A binder to the UPF0237 protein Cgl1544/cg1742 of Corynebacterium glutamicum faced a site of mixed chemistry. Its strands placed threonine hydroxyls and an arginine among methionine, tryptophan and valine, beside a largely hydrophobic helical stretch. The problem was to cover the nonpolar surface without leaving buried polar groups unpaired. All structures here were computed, and all effects on binding were predicted from them rather than measured.

Target sequence: MFAIMTVTGQDHTGIIAAVSTALAELDVNIHNVSQTIMDQWFTMILHVGFDESVLDIATVQERMKPVEKEQGLVIRIQSEALFNAVNEI

Starting minibinder, 71 residues: DDIFEYLIRNGDWMGIYARFEHIYGGERGKAEEKLEEMKEAVRRVIKDPKEAEKTIERVEKIVELVKKRIN

In silico complex, binder last:
Amino acid sequence: MFAIMTVTGQDHTGIIAAVSTALAELDVNIHNVSQTIMDQWFTMILHVGFDESVLDIATVQERMKPVEKEQGLVIRIQSEALFNAVNEI
Amino acid sequence: DDIFEYLIRNGDWMGIYARFEHIYGGERGKAEEKLEEMKEAVRRVIKDPKEAEKTIERVEKIVELVKKRIN
């Protein structure tokens, strides 16, 4: 299964390490990363893949909540269909 | 909020969606205030009134999609 993860928040050292480590622990593969940092703000979009027989979007979202709290970020994962729908608005 | 201006400047529509999903998930009482903040941020970032109006309409549609999917 492929999905899009978005990461937004105030930039600080260690964001990428924290997000990528948590994804690796979940056996979520990162296929592509797009990152922007401007001034004090960080945004990142990750194209991710995982086995939907063992994980689903809701579980990944829940498992990323400790990272959100620890890093002060908003992290959301959505289907590719939703991502395309938002971008086509 | 300065993050709103940043998201608009970069055309990060999914980032805007994600922030409003967060607001409706934990700060629902502030949703109308945050939408107005985003609209003001559009007006600060985009100087052409026609483009600003189009962008505000897009933000409104994104927020409506958030509301639709969380209900």

Each variant was built on the best design so far and compared with it. Residues belong to the binder unless identified as the target's.

## Variant 1: G26K

G26, in helix 2, had no steady contact with the target. With lysine there, the model found binding about as likely as before. The new side chain found no lasting partner either, and the starting design was kept.

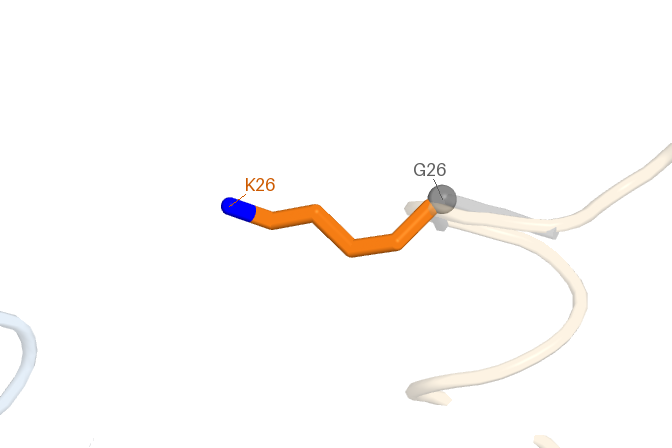
G26K, with the old residue in gray and the new in orange; target residues, blue in close-ups, are too distant to appear. Only one of the repeated predictions is pictured each time, with dashes for its possible hydrogen bonds; the discussion ignores those that don't recur across predictions.

## Variant 2: R58K

In helix 4, R58 hydrogen-bonded to the backbone of target N87 and rested against target I89. The lysine variant was less likely to bind, by the model, and was set aside. K58 kept the packing but lost the bond, suggesting that arginine's longer reach suited this position, although Y6 also lost two hydrogen bonds while gaining another.

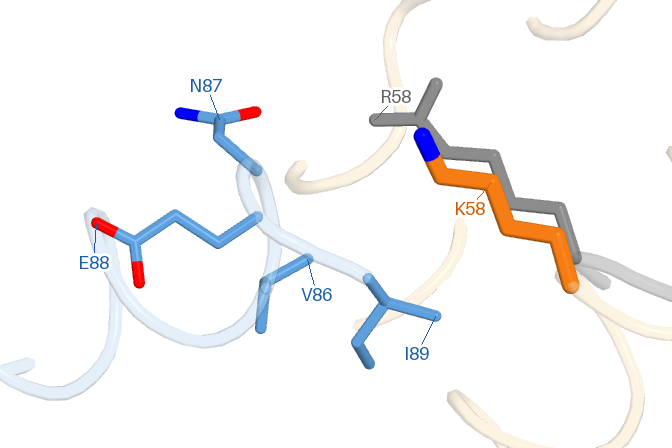
R58K beside target V86, N87, E88 and I89.

## Variant 3: Y6F+H22Q

Y6, in helix 1, lay against target T36, M38, W41 and T43, hydrogen-bonding to both threonine residues. H22, in helix 2, touched target V74 and bonded to target R76. Replacing both made binding slightly less likely in the model, and neither mutation was kept. The binder shifted, bringing F6 against target T8, G9 and W41, while Q22 preserved the arginine bond. Neither mutation could be blamed alone.

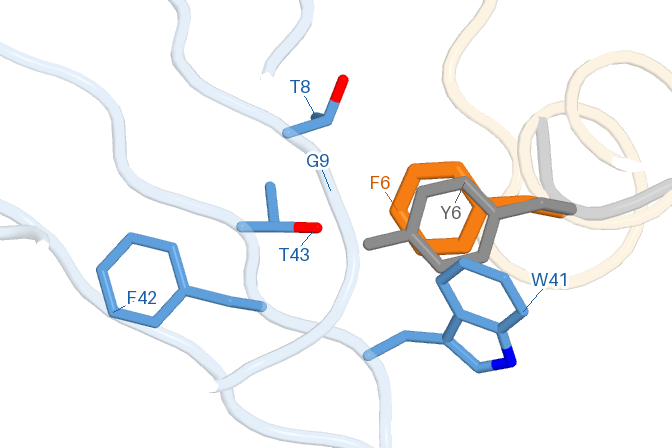
Y6F near target T8, G9 and W41, with the old binder overlaid on the new pose.

## Variant 4: D1S+L7F+G26K+R69L

The terminal D1 grazed target W41, L7 in helix 1 barely reached target T8 and T43, G26 had no partner, and R69 in helix 4 leaned on target L82. By the model, this variant was more likely to bind, and all four mutations were carried forward.

In a shifted pose, F7 covered target T36 and T43, and K26 reached target V74 and the backbone of target G72. S1 and L69 made little or no contact. An aromatic ring over threonine methyl groups plausibly helped, but its contribution was not isolated; G26K alone had made no difference.

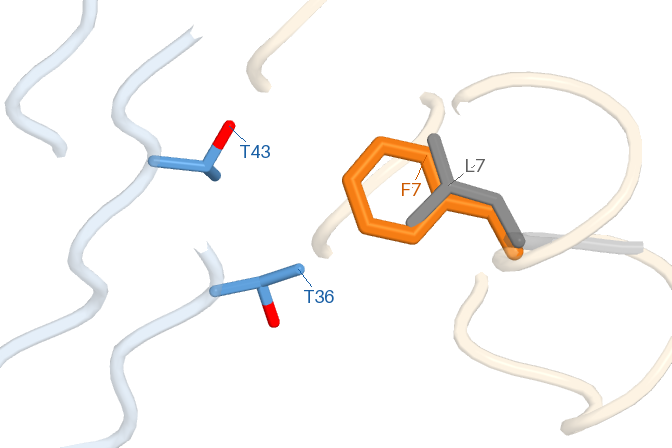
L7F with target T36 and T43, the old binder overlaid on the new pose.

## Variant 5: Y6N+R19L

Y6 now touched target T36 and M38, while R19 in helix 2 lay against target W41. The pair of mutations raised the modelled likelihood of binding and was retained. N6 kept only the methionine contact, and both L19 and I3 met target W41. Nonpolar neighbours may have suited the tryptophan better, though the smaller residue at position 6 could also have contributed.

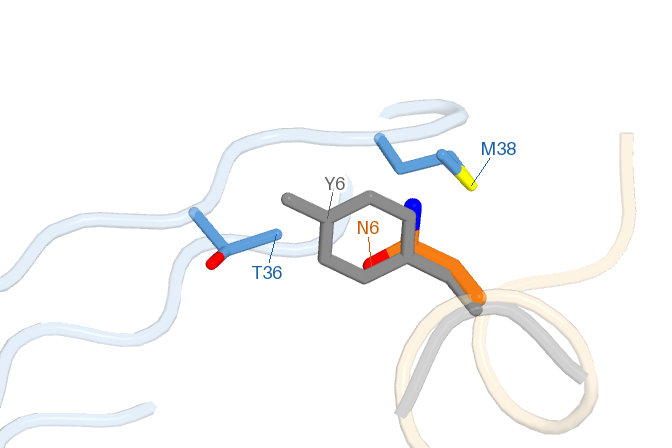
Y6N beside target T36 and M38.

## Variant 6: D2N

D2, in the opening loop, only brushed target M38 and D39. Asparagine left the predicted chance of binding essentially unchanged and was not adopted. It remained just as peripheral, which may explain why removing a negative charge near the target's aspartate mattered little.

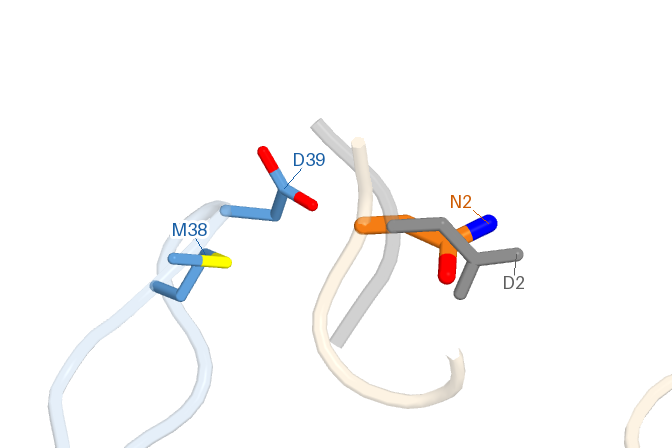
D2N near target M38 and D39.

## Variant 7: N6I+F7Y

N6 contacted target M38, and F7 covered target T36 and T43. The model judged the double variant less likely to bind, so it was dropped. I6 still met the methionine, but Y7 exchanged its packing for hydrogen bonds to target W41 and T43, and H22 and K26 lost bonds to the target backbone. The new polar contacts apparently did not repay those losses.

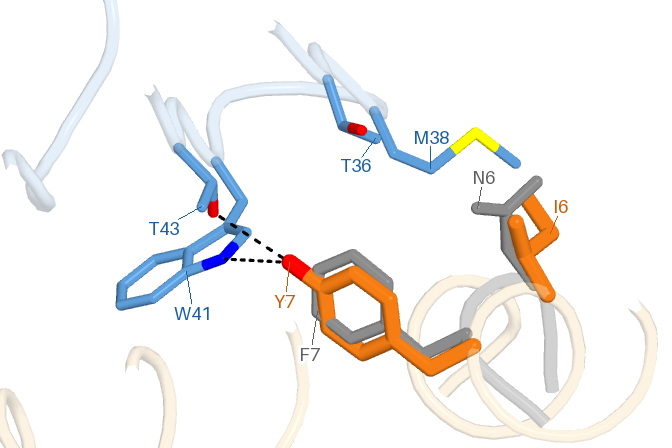
N6I+F7Y among target T36, M38, W41 and T43.

## Variant 8: L19I+I70L

L19 sat against target W41, whereas I70 in helix 4 had no steady target contact. This variant was more likely to bind, by the model, and became the best design so far. I19 stayed on the tryptophan and L70 remained unengaged, while the backbones of D2 and I3 gained hydrogen bonds to target D39. Contacts at the mutated positions did not explain the gain.

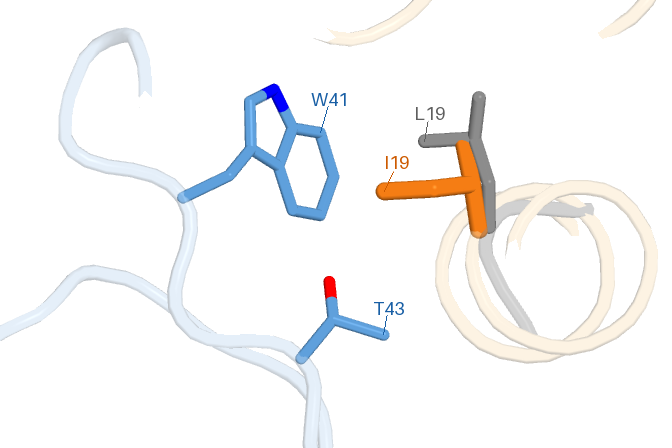
L19I beside target W41 and T43.

## Variant 9: D2M+I3F

D2 touched target M38 and the like-charged D39, and I3 in helix 1 lay across target T36, M38 and W41. Predicted binding was about equally likely after both were replaced, and the variant was not kept. M2 made little contact, F3 retained target M38 and W41, and both backbone bonds to target D39 disappeared. Relief of charge repulsion may have offset these losses.

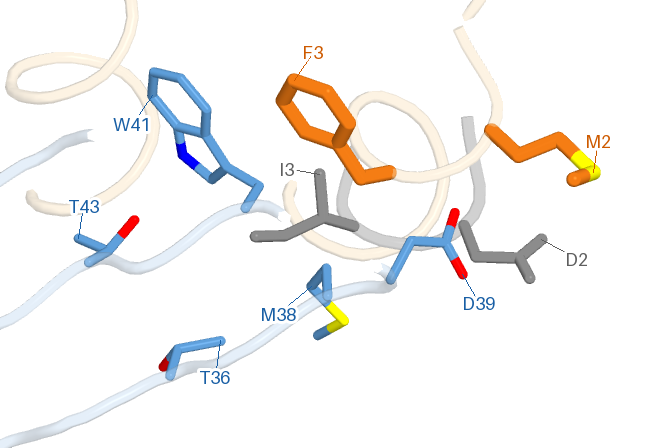
D2M+I3F with target T36, M38, D39 and W41.

## Variant 10: I3H+F7L

Together, I3 and F7 covered target T36, M38, W41 and T43. Changing both made the design far less likely to bind in the model, and the variant was discarded. H3 still met target M38 and W41, but L7 reached only the methionine. Uncovering the threonines and putting a polar ring on a hydrophobic patch were both plausible costs.

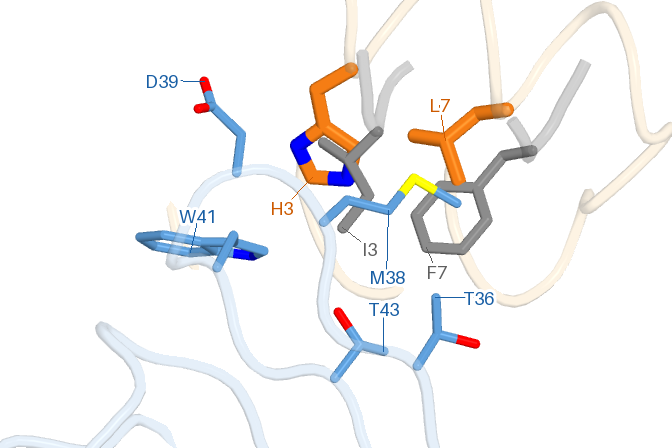
I3H+F7L among target T36, M38, W41 and T43.

## Variant 11: D2N

In this background, D2 lay against target M38 and D39, with a backbone bond to the latter. The model rated the asparagine variant no more or less likely to bind, so D2 stayed. N2 kept the bond and removed the pairing of like charges, suggesting that the repulsion had cost little.

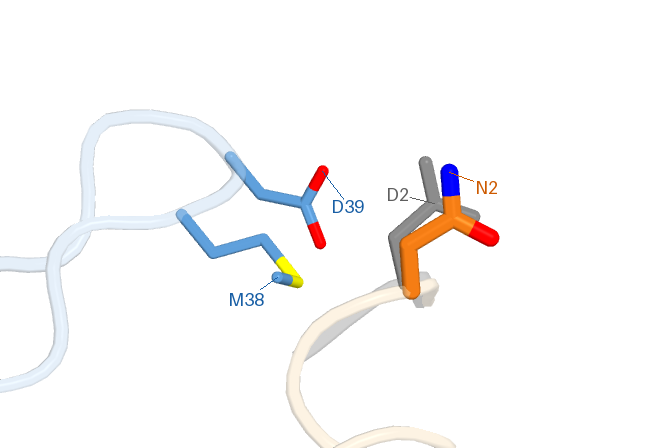
D2N beside target M38 and D39.

## Variant 12: G25I

G25, in helix 2, made no steady contact with the target. Isoleucine made binding more likely, by the model, and was carried forward. I25 lay against target R76, E21 formed a salt bridge with that arginine, and I23 reached target W41. The added bulk probably supported the arginine side chain, and replacing glycine may also have steadied the helix.

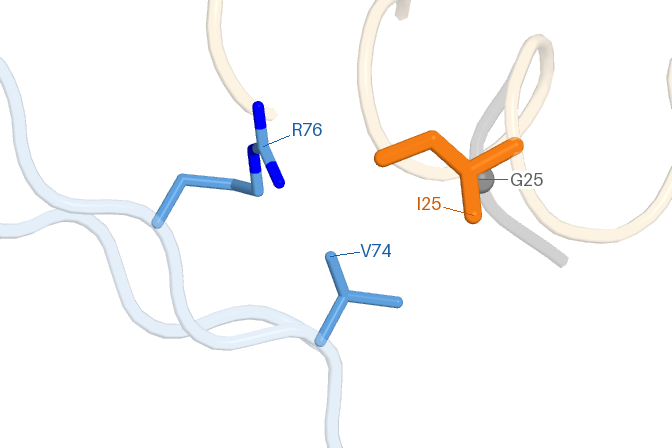
G25I with target V74 and R76.

## Variant 13: D2N+I3M+I19V+R58K

D2 skimmed target M38 and D39, I3 touched target M38 and W41 and bonded to target D39, I19 met target W41, and R58 engaged target N87 and I89. The combination was predicted to be less likely to bind and was rejected. V19 barely reached the tryptophan and M3 lost its backbone bond, while N2 and K58 preserved their predecessors' contacts. Looser packing was one possible cause, as was the loss of H22's bond to the backbone of target T8.

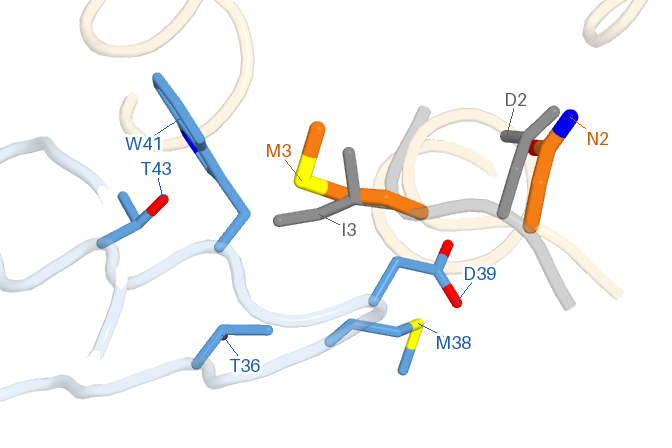
D2N+I3M near target M38, D39 and W41.

## Variant 14: I19V

I19, which rested on target W41, was next shortened alone. The modelled likelihood of binding hardly moved, and isoleucine was retained. V19 still reached the tryptophan, so the missing carbon by itself seemed insufficient to explain the preceding result.

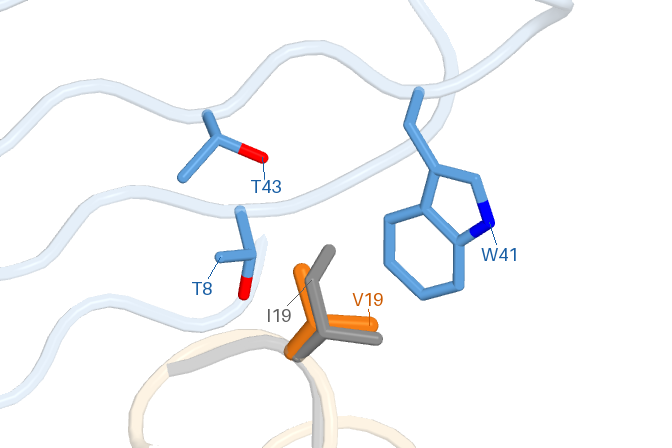
I19V beside target T8, W41 and T43.

## Variant 15: I19V+I25Q+K26M+R58L

I19, I25 and K26 touched target W41, R76 and V74, respectively, and R58 bonded to the backbone of target N87. By the model, this variant was far less likely to bind, and it went no further. The three helix 2 positions kept their partners, with Q25 adding a hydrogen bond to target R76. L58, whose side chain cannot donate such a bond, moved to target E88, while M14 and Y17 lost contacts with target V86 and L82. Disruption along the target helix was a reasonable explanation, though R58L was not tested alone.

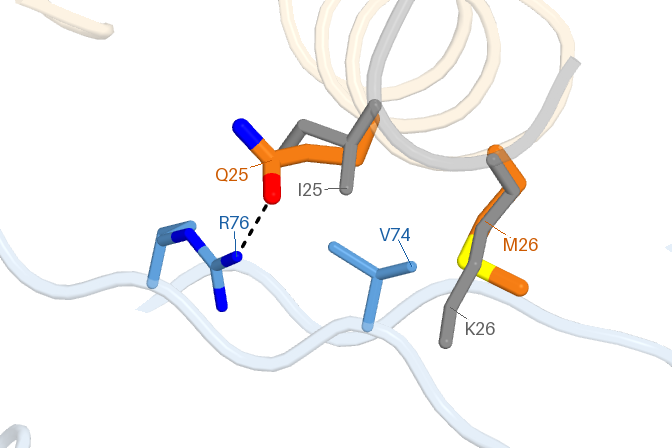
I25Q+K26M with target V74 and R76.

## Variant 16: D2N

With I25 in place, D2 again only grazed target M38 and D39. This time asparagine made binding slightly more likely in the model and was kept. Its own contacts remained marginal and did not explain the gain. Elsewhere, M14 met target L82, and Y17 and E21 bonded to target Q78 and T6, respectively.

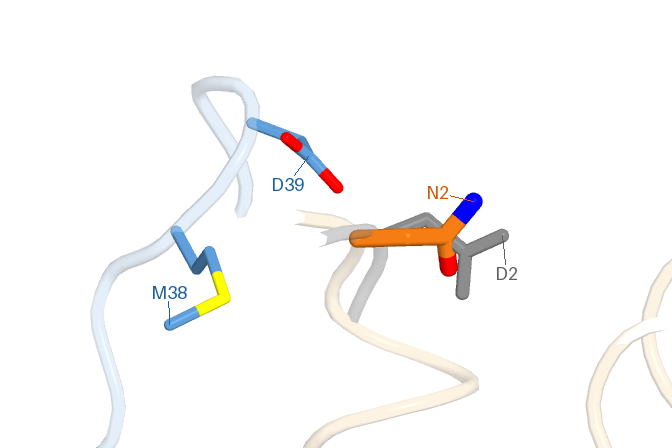
D2N next to target M38 and D39.

## Variant 17: H22L

H22 sat among target T8, W41 and V74, hydrogen-bonding to the threonine's backbone and side chain. The leucine variant was far less likely to bind, by the model, and was not kept. It could not be placed reliably on the target, so its contacts were unknown. Leucine presumably failed to satisfy the polar groups that histidine had paired with.

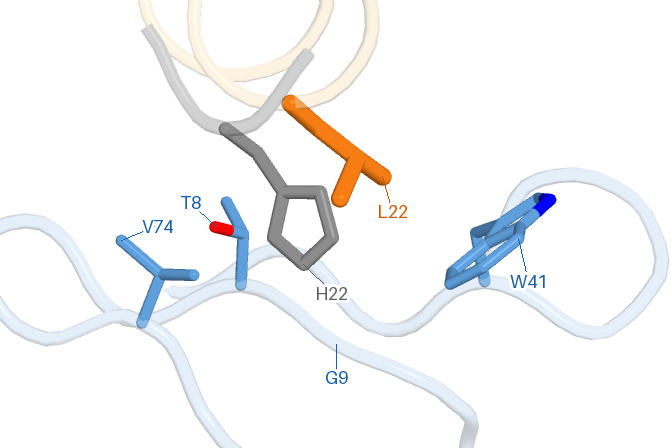
H22L with target T8, G9, W41 and V74.

## The final design and the target's preferences

Variant 16 was the best overall, differing from the start by D1S+D2N+Y6N+L7F+R19I+G25I+G26K+R69L+I70L. The model found it far more likely to bind than the starting design and predicted its interface with confidence.

Final sequence: SNIFENFIRNGDWMGIYAIFEHIYIKERGKAEEKLEEMKEAVRRVIKDPKEAEKTIERVEKIVELVKKLLN

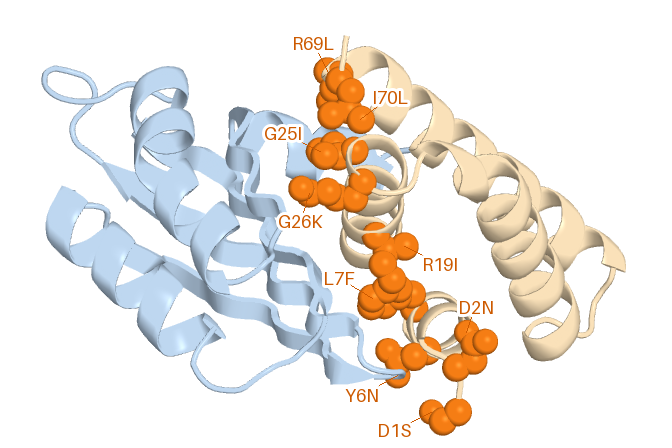
The final complex, with the target in pale blue, the binder in pale orange and side chains that differ from the start as orange spheres.

On the target's strands, the predictions favored nonpolar cover: I3 against target M38 and W41, F7 over target T36 and T43, a branched aliphatic residue at position 19 against target W41, and I25 along target R76. They paired this with specific polar partners, notably H22 for target T8 and E21 for target T6 and R76. Along the target's helical stretch, the favored design placed M14, Y17 and I62 on the hydrophobic surface around target V86, with R58 bonding to the backbone of target N87.

Position 2 tolerated change, as did position 19 between isoleucine and valine. The predictions argued against leucine at 22 and lysine at 58. With less certainty, because other mutations accompanied them, they also disfavored leucine at 58, histidine at 3, and tyrosine or leucine in place of F7.